The target was the bacillibactin transport regulator from Solibacillus.

Target sequence: MNGLRNAELVDKVVILVEKYSVHGYCLALVEEIIADEYPNYNMIFQQQVGMPVNEYITKVRLHKAEGLLEDTEMDFKEISKMIGMNGYFEFTQLFKRFHGVTPVDYRNQLHKQG

Starting minibinder: SRARLVEKLAEFFEENAERMGDNEDRFFYAFLETLKAGSMAVFYREAERYAASDDPRDRELARLMREHKGFVEELLAALQ

The predicted pose of the binder on its target:
Amino acid sequence: MNGLRNAELVDKVVILVEKYSVHGYCLALVEEIIADEYPNYNMIFQQQVGMPVNEYITKVRLHKAEGLLEDTEMDFKEISKMIGMNGYFEFTQLFKRFHGVTPVDYRNQLHKQG
Amino acid sequence: SRARLVEKLAEFFEENAERMGDNEDRFFYAFLETLKAGSMAVFYREAERYAASDDPRDRELARLMREHKGFVEELLAALQ
């Protein structure tokens, strides 16, 4: 019973984040939709997924940044804005934390291979 | 429900992305305050505050809020 409800919560959050991650309001939207039905959603999500919802949103945003780094020559400031982040510095630090390399190094590695 | 209404606003932003630009977050937050208060007076007060700002980006947000107030009114009226 609790397992099914927990799986439903995770599915709802994942779907919303996939749809809205690039918008700065994403966290506020997810919380408004979810918190009424699931008051302890963040604790449950962290237990099920291994990170809180806000960190999951960051992870999804950075994955989308990979695509922009691969497919375009867009500068990193513009990429940060397009994925819903507040600026280049935040983008660079979080990208390195999640991927182990800076966006500059990531793109340079792609050009070397390409 | 408020959940449904916030999704409708998010859909509106996706349909109007070029027009909204960088304003959608603050529009969304003003909308949330309006829903929680149950009153368009909150939305109008926020628009007046932005309109009085020295920052042209704030004034553009105020213009968009006023332009689309009818849509916000419709959503608020749908709230039980």
């Amino acid at each position: 019973m609790n397992g099914l409800r927990n799986a439903e919560l995770v599915d709802k959050v994942v779907i919303l984040v996939e749809k809205y991650s690039v918008h700065g309001y994403c966290l506020a939207l997810v919380e408004e939709i979810i918190a009424d039905e699931y008051p302890n959603y963040n604790m449950i999500f962290q237990q099920q997924v291994g990170m809180p919802v806000n960190e999951y949103i960051t992870k999804v945003r950075l994955h989308k940044a990979e695509g922009l780094l691969e497919d375009t020559e867009m500068d990193f400031k513009e990429i940060s804005k397009m994925i819903g982040m507040n600026g280049y510095f935040e983008f660079t630090q979080l990208f390195k934390r999640f991927h182990g390399v800076t966006p500059v190094d990531y793109r340079n590695q792609l050009h070397k291979q390409g | 429900s408020r959940a449904r209404l916030v999704e409708k606003l998010a859909e509106f932003f996706e349909e109007n992305a070029e027009r909204m630009g960088d304003n959608e977050d603050r529009f969304f937050y003003a909308f949330l305050e309006t829903l929680k208060a149950g009153s368009m007076a909150v939305f109008y007060r926020e628009a007046e505050r932005y309109a009085a700002s020295d920052d042209p980006r704030d004034r553009e947000l105020a213009r968009l809020m006023r332009e689309h107030k009818g849509f916000v009114e419709e959503l608020l009226a749908a709230l039980q």

Every effect reported here rests on how a model rated a predicted interface, so structures and outcomes alike were computed, not measured.

## Variant 1: A47L

We began on the binder's third helix, where Ala47 had no steady contact with the target. Swapping it for leucine was predicted to be harmless, but no improvement. Leu47 found no lasting partner either, which probably explains the result. The starting design remained the reference, the best design so far and the basis for the next variant.

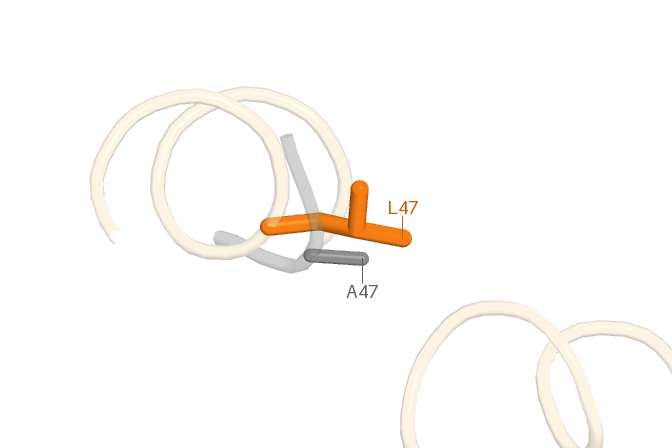
The A47L swap, with the old side chain in gray and the new one in orange; target residues, blue in these close-ups, were too distant to be drawn here. The close-ups each come from a single predicted structure, whose polar contacts are dashed; only those that persist from model to model count as bonds in the text.

## Variant 2: E24K/L32V

Both swaps were on binder helix 2. Glu24 had hydrogen-bonded to target His23 and rested against that ring and Tyr25, while Leu32 lay against target Glu32.

The pair ranked worse than the reference and was dropped. Lys24 kept the hydrogen bond without the packing, and Val32 still reached Glu32. Binder Ala10 traded target Tyr25 for Leu29, binder Phe28 left target Ala28, and binder Lys36 gained a salt bridge to Glu32. Looser packing may have been the cost, but neither swap could be blamed alone.

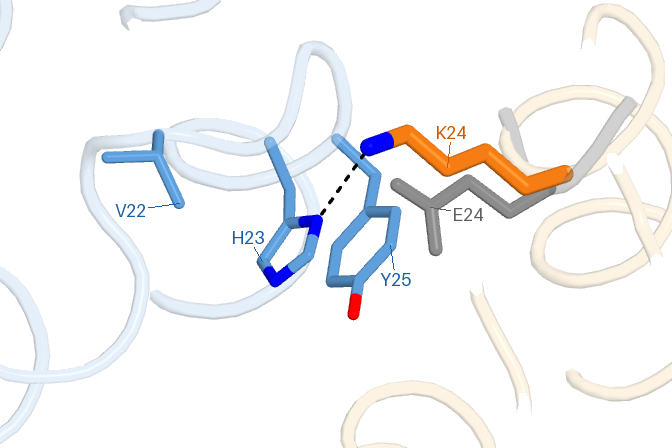
E24K beside target Val22, His23 and Tyr25.

## Variant 3: E7R/L32A

Glu7, on binder helix 1, had leaned on target Ile33, and Leu32 on target Glu32. With both replaced, the design scored far below the reference. The binder could no longer be placed with confidence, leaving no new contacts to interpret. The charge reversal, the loss of leucine's bulk, or both could have been responsible.

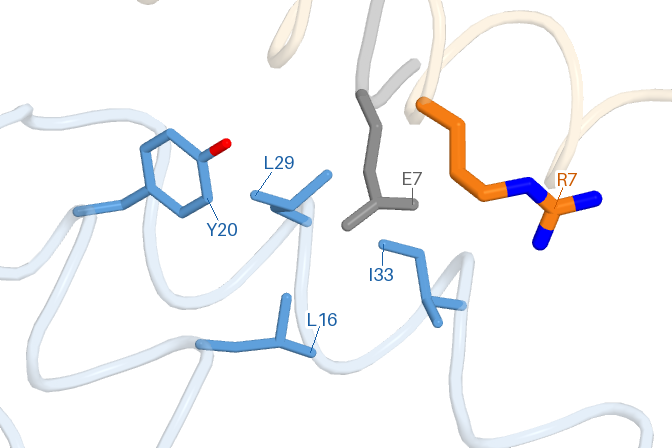
E7R with target Leu16, Tyr20, Leu29 and Ile33.

## Variant 4: E24W

Here tryptophan replaced binder Glu24, the neighbor of target His23 and Tyr25. The predicted effect was strongly negative, and no reliable binding arrangement emerged. A large, rigid indole was perhaps hard to fit beside those two rings, where a flexible polar chain had been.

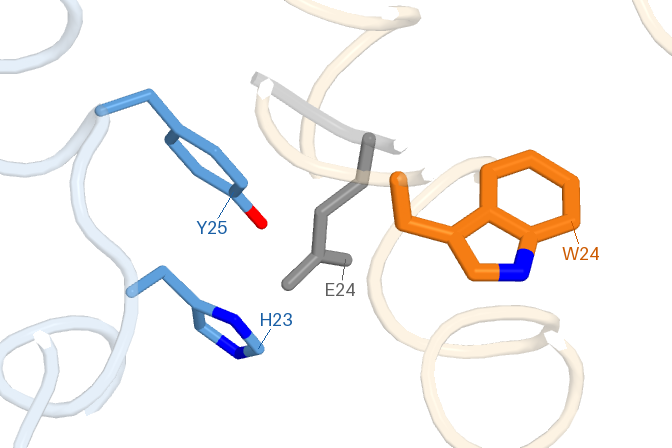
E24W next to target His23 and Tyr25.

## Variant 5: E24Y/K36Y

Two tyrosines went onto binder helix 2, replacing Glu24, beside target His23 and Tyr25, and Lys36, which only grazed target Glu32. Predicted affinity decreased sharply, and the binder's placement became uncertain. This fitted the idea that aromatic rings were unwelcome at position 24, although removing a positive charge near Glu32 might also have mattered.

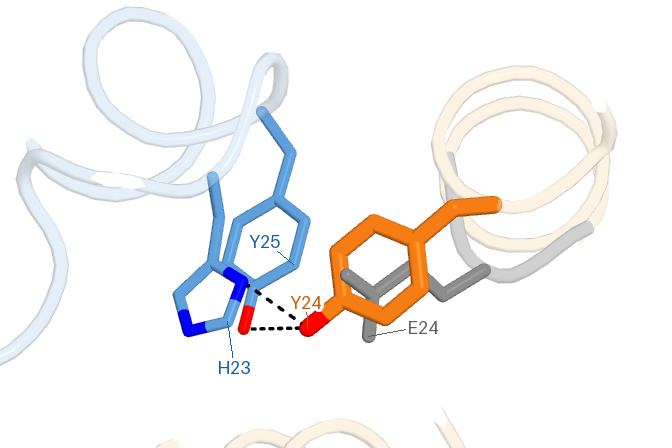
E24Y with target His23 and Tyr25.

## Variant 6: A10G/E24K

Ala10, on binder helix 1, had set its methyl group against target Tyr20 and Tyr25. It became glycine, while Glu24, the partner of target His23 and Tyr25, became lysine.

This variant ranked better and became the reference, carrying both swaps forward. Gly10 only brushed the two tyrosines and target Leu29, and Lys24 kept the glutamate's hydrogen bond and packing. Binder Glu11 gained a backbone hydrogen bond to target Tyr20, while binder Phe28 lost touch with target Ala28.

Glycine usually costs a helix some stability, but removing the methyl may have let the target approach the binder's backbone. Since E24K had also appeared in a losing pair, glycine seemed the likelier contributor, though neither swap was tested alone.

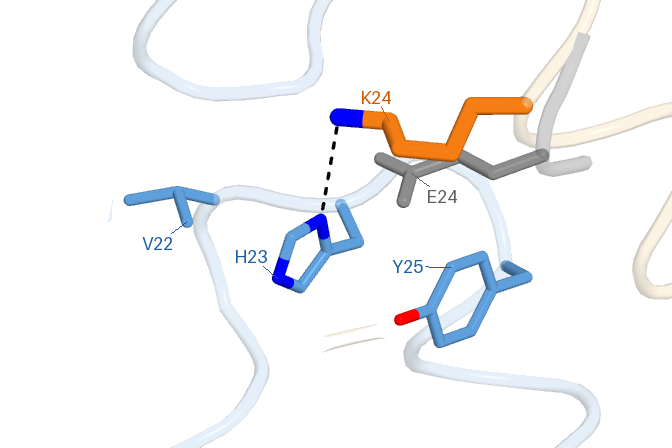
E24K among target Val22, His23 and Tyr25.

## Variant 7: A3V/E7R

On binder helix 1, Ala3 and Glu7 both touched target Ile33, and in this reference Glu7 also formed a salt bridge with target Lys12. The double swap was predicted to be very harmful, and it yielded no trustworthy complex. Arginine would have turned an attraction to Lys12 into a repulsion, a plausible cause, though this variant could not separate it from the valine.

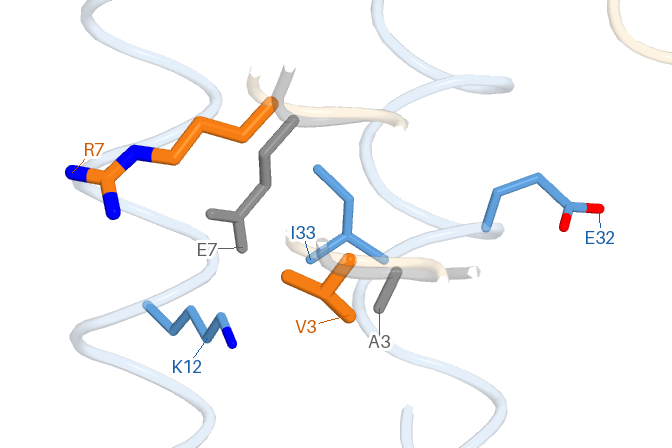
A3V/E7R laid onto the earlier design's pose, with target Lys12, Glu32 and Ile33.

## Variant 8: F13V

Phe13, further along binder helix 1, had rested against target Tyr25. With valine there, predicted affinity increased, and the swap joined the reference.

Val13 still touched Tyr25, and the backbone at binder Gly10 and Glu14 now hydrogen-bonded to that tyrosine, although binder Lys24 lost its contact with it. The smaller side chain probably gave Tyr25 room to settle against the helix.

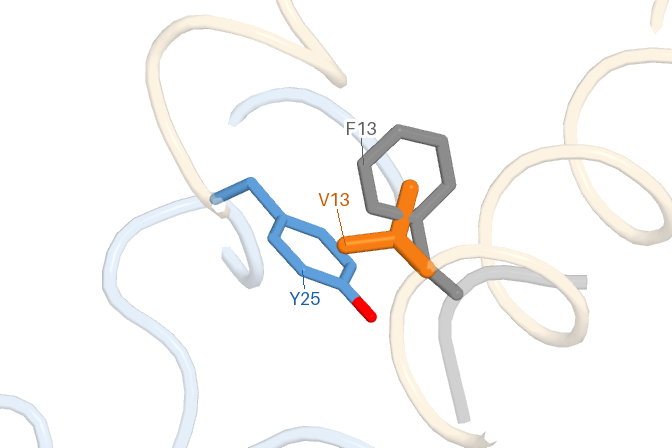
F13V against target Tyr25.

## Variant 9: E7V/F28V

Valine replaced both binder Glu7, which touched target Ile33, and Phe28 on helix 2, which lay across target Tyr25 and Leu29. The result ranked far worse, with no dependable placement on the target. A short, branched side chain may have left the hydrophobic patch under Phe28 uncovered, but the loss of Glu7 could have contributed too.

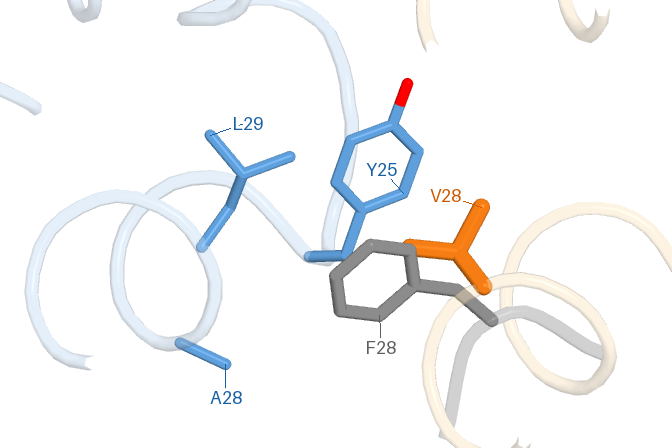
F28V with target Tyr25, Ala28 and Leu29.

## Variant 10: E14N

Binder Glu14, on helix 1, had contacted target Tyr20 and His23, with a hydrogen bond from its backbone to target Tyr25. The predicted effect of asparagine was positive, and this variant became the reference.

Asn14 preserved those contacts and added a hydrogen bond to His23. Binder Lys24 also settled against His23 and hydrogen-bonded to the backbone of target Val22. The shorter, neutral amide, able both to donate and to accept hydrogen bonds, seemed to suit this target loop.

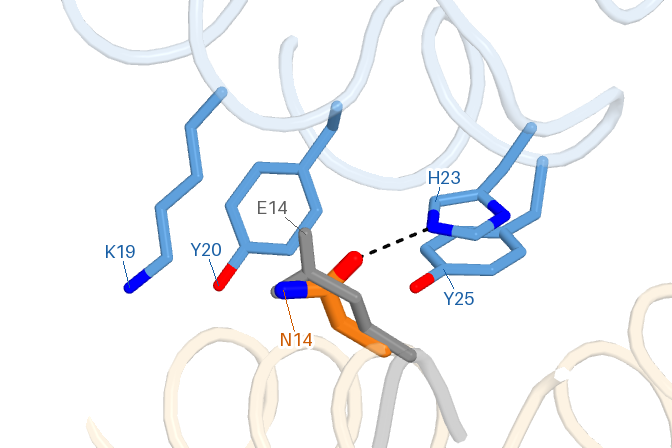
E14N with target Lys19, Tyr20, His23 and Tyr25.

## Variant 11: A3V

Binder Ala3, next to target Ile33, was now swapped on its own. The variant scored about level with the reference and was not kept. Val3 still met Ile33, while binder Val6 lost contact with target Leu29. This tolerance pointed to E7R as the trouble in variant 7, although the reference had changed in between.

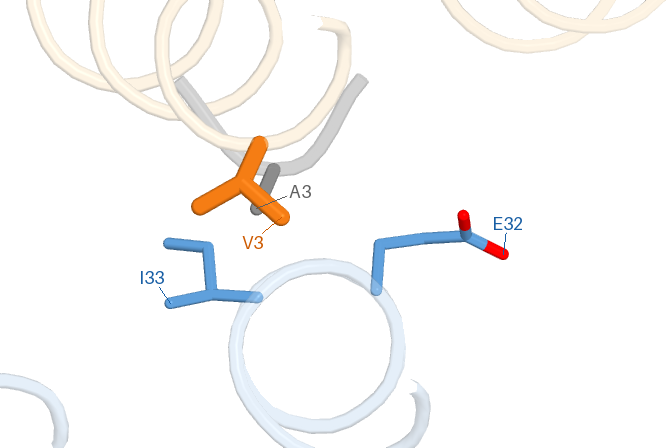
A3V beside target Glu32 and Ile33.

## Variant 12: G10V/F28I

Binder Gly10 had offered its backbone for a hydrogen bond to target Tyr25, and Phe28 had covered target Tyr25 and Leu29. Putting branched side chains at both positions greatly decreased predicted affinity.

The binder shifted. Val10 only skimmed target Tyr20 and Leu29, its backbone bond gone, and Ile28 held on to Tyr25 alone. New contacts formed, including binder Asp25 and Leu32 against Tyr25, but helix 1 lost packing against target Glu32 and Ile33 and a salt bridge to target Lys19. Crowding at position 10 could have displaced that helix, though the share owed to F28I was unknown.

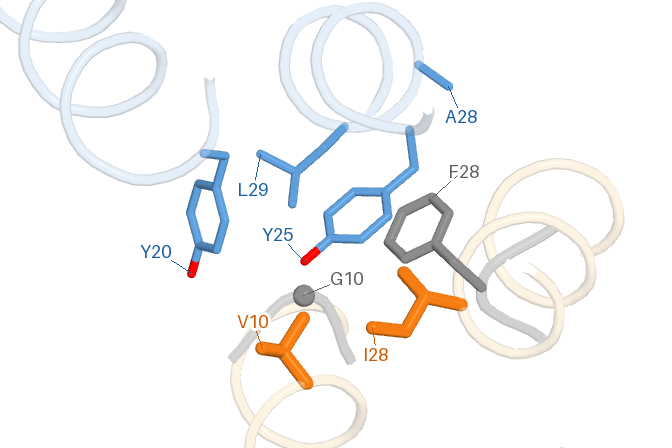
G10V/F28I with target Tyr20, Tyr25, Ala28 and Leu29.

## Variant 13: G10Y/N14M

These swaps changed the two binder residues whose backbones bonded to target Tyr25. Asn14 had also touched target Tyr20 and hydrogen-bonded to target His23. The variant scored far below the reference.

Again the binder moved. Tyr10 took over the contacts with Tyr20 and His23, while Met14 hardly reached His23. Binder Glu7 left target Ile33 and replaced binder Glu11 as the partner of target Lys19. The new ring had found partners, but apparently at the expense of the close fit around Tyr25, and losing the asparagine may have added to the damage.

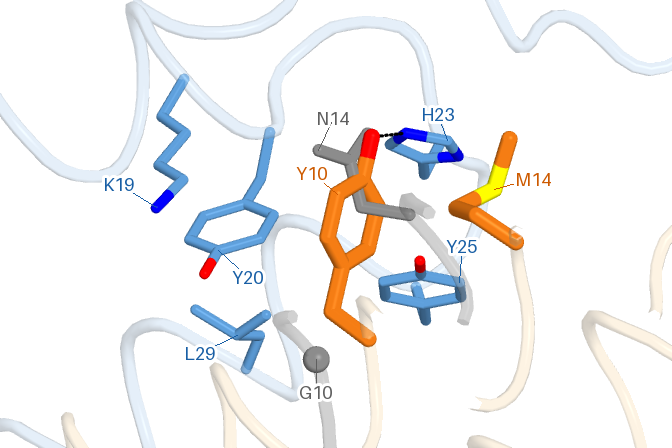
G10Y/N14M with target Lys19, Tyr20, His23, Tyr25 and Leu29.

## Variant 14: G10W

This time binder Gly10, with its backbone bond to target Tyr25, was the only residue changed. Tryptophan was predicted to be highly harmful, and the model gave no convincing complex. Together with the valine and tyrosine variants, this suggested that the helix lay too close to the target here to admit a bulky side chain.

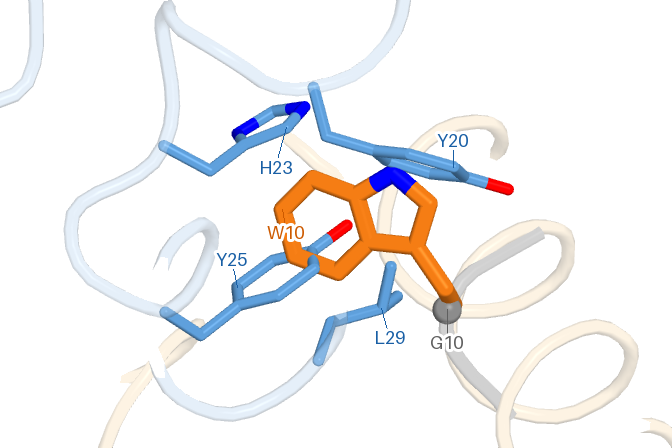
G10W laid onto the earlier design's pose, with target Tyr20, His23, Tyr25 and Leu29.

## Variant 15: V6I

Val6, on binder helix 1, nestled among target Leu29, Glu32 and Ile33. Isoleucine left predicted affinity essentially unchanged, so the reference kept valine. Ile6 touched Glu32 and Ile33 but no longer Leu29, and its extra carbon appeared to be accommodated without benefit.

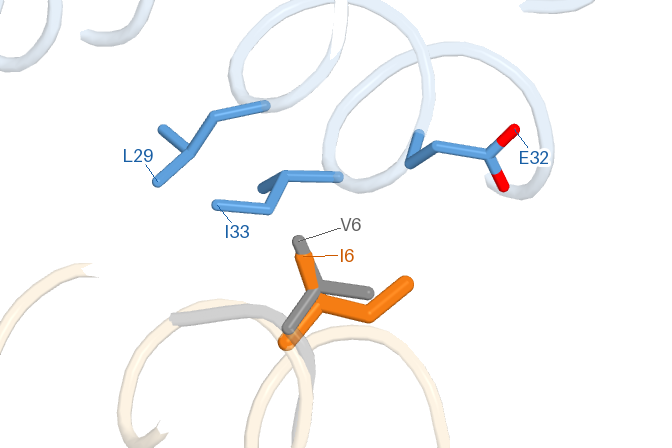
V6I among target Leu29, Glu32 and Ile33.

## Variant 16: F28R

Arginine replaced binder Phe28, the ring that spanned target Tyr25 and Leu29. The design ranked far worse than the reference, and its position on the target was left in doubt. A charged, flexible side chain was probably a poor substitute on this largely nonpolar patch.

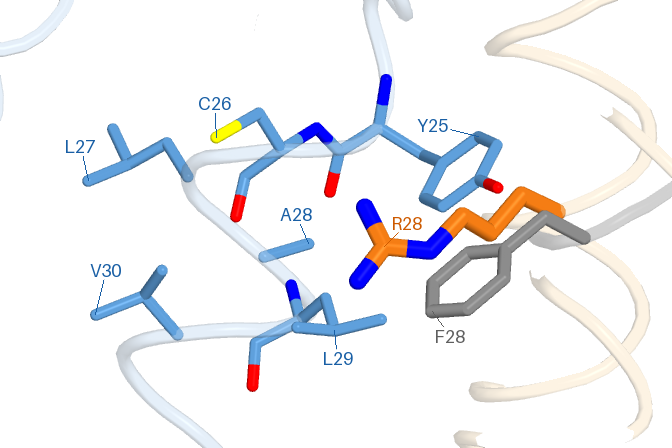
F28R laid onto the earlier design's pose, with target residues including Tyr25, Ala28 and Leu29.

## The resulting design

The best design overall was variant 10, which carried A10G/F13V/E14N/E24K. It ranked far better than the start, and its interface was predicted with confidence.

Final sequence: SRARLVEKLGEFVNENAERMGDNKDRFFYAFLETLKAGSMAVFYREAERYAASDDPRDRELARLMREHKGFVEELLAALQ

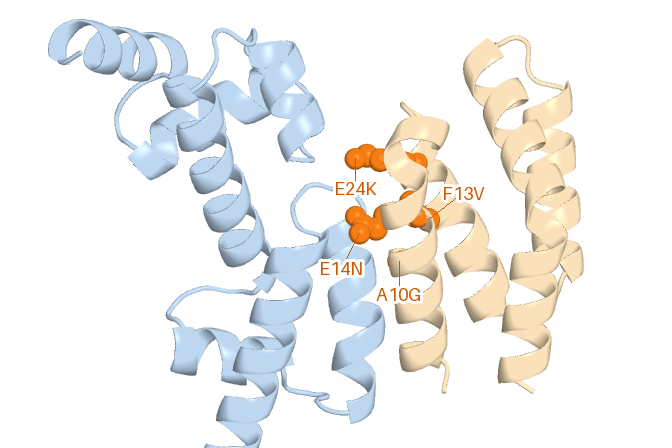
The whole final complex, with the target in pale blue, the binder in pale orange and the side chains that differ from the start as orange spheres.

## What the predictions favored

Above all, the predictions favored a close fit around target Tyr25. On binder helix 1, that meant glycine at position 10, valine in preference to phenylalanine at 13, and asparagine at 14 to bond with target His23. On helix 2, Phe28 supplied a broad hydrophobic face for target Tyr25 and Leu29. A flexible polar residue at 24, lysine in the best design, engaged the target loop at Val22 and His23, while binder Asp25 and Tyr29, never varied, bonded to that loop's backbone.

Around this center, binder positions 3 and 6 accepted modest aliphatic side chains against target Ile33. Binder Glu7 and Leu32 seemed worth keeping, though they were only changed alongside other residues. Modelled salt bridges, none tested in isolation, joined binder Arg2 and Lys36 to target Glu32, binder Glu11 to target Lys19, and binder Asp22 to target Lys81.

The predictions argued against bulk at binder position 10, aromatic rings at 24, arginine at 28 and probably at 7, and, less certainly, smaller branched residues in place of Phe28.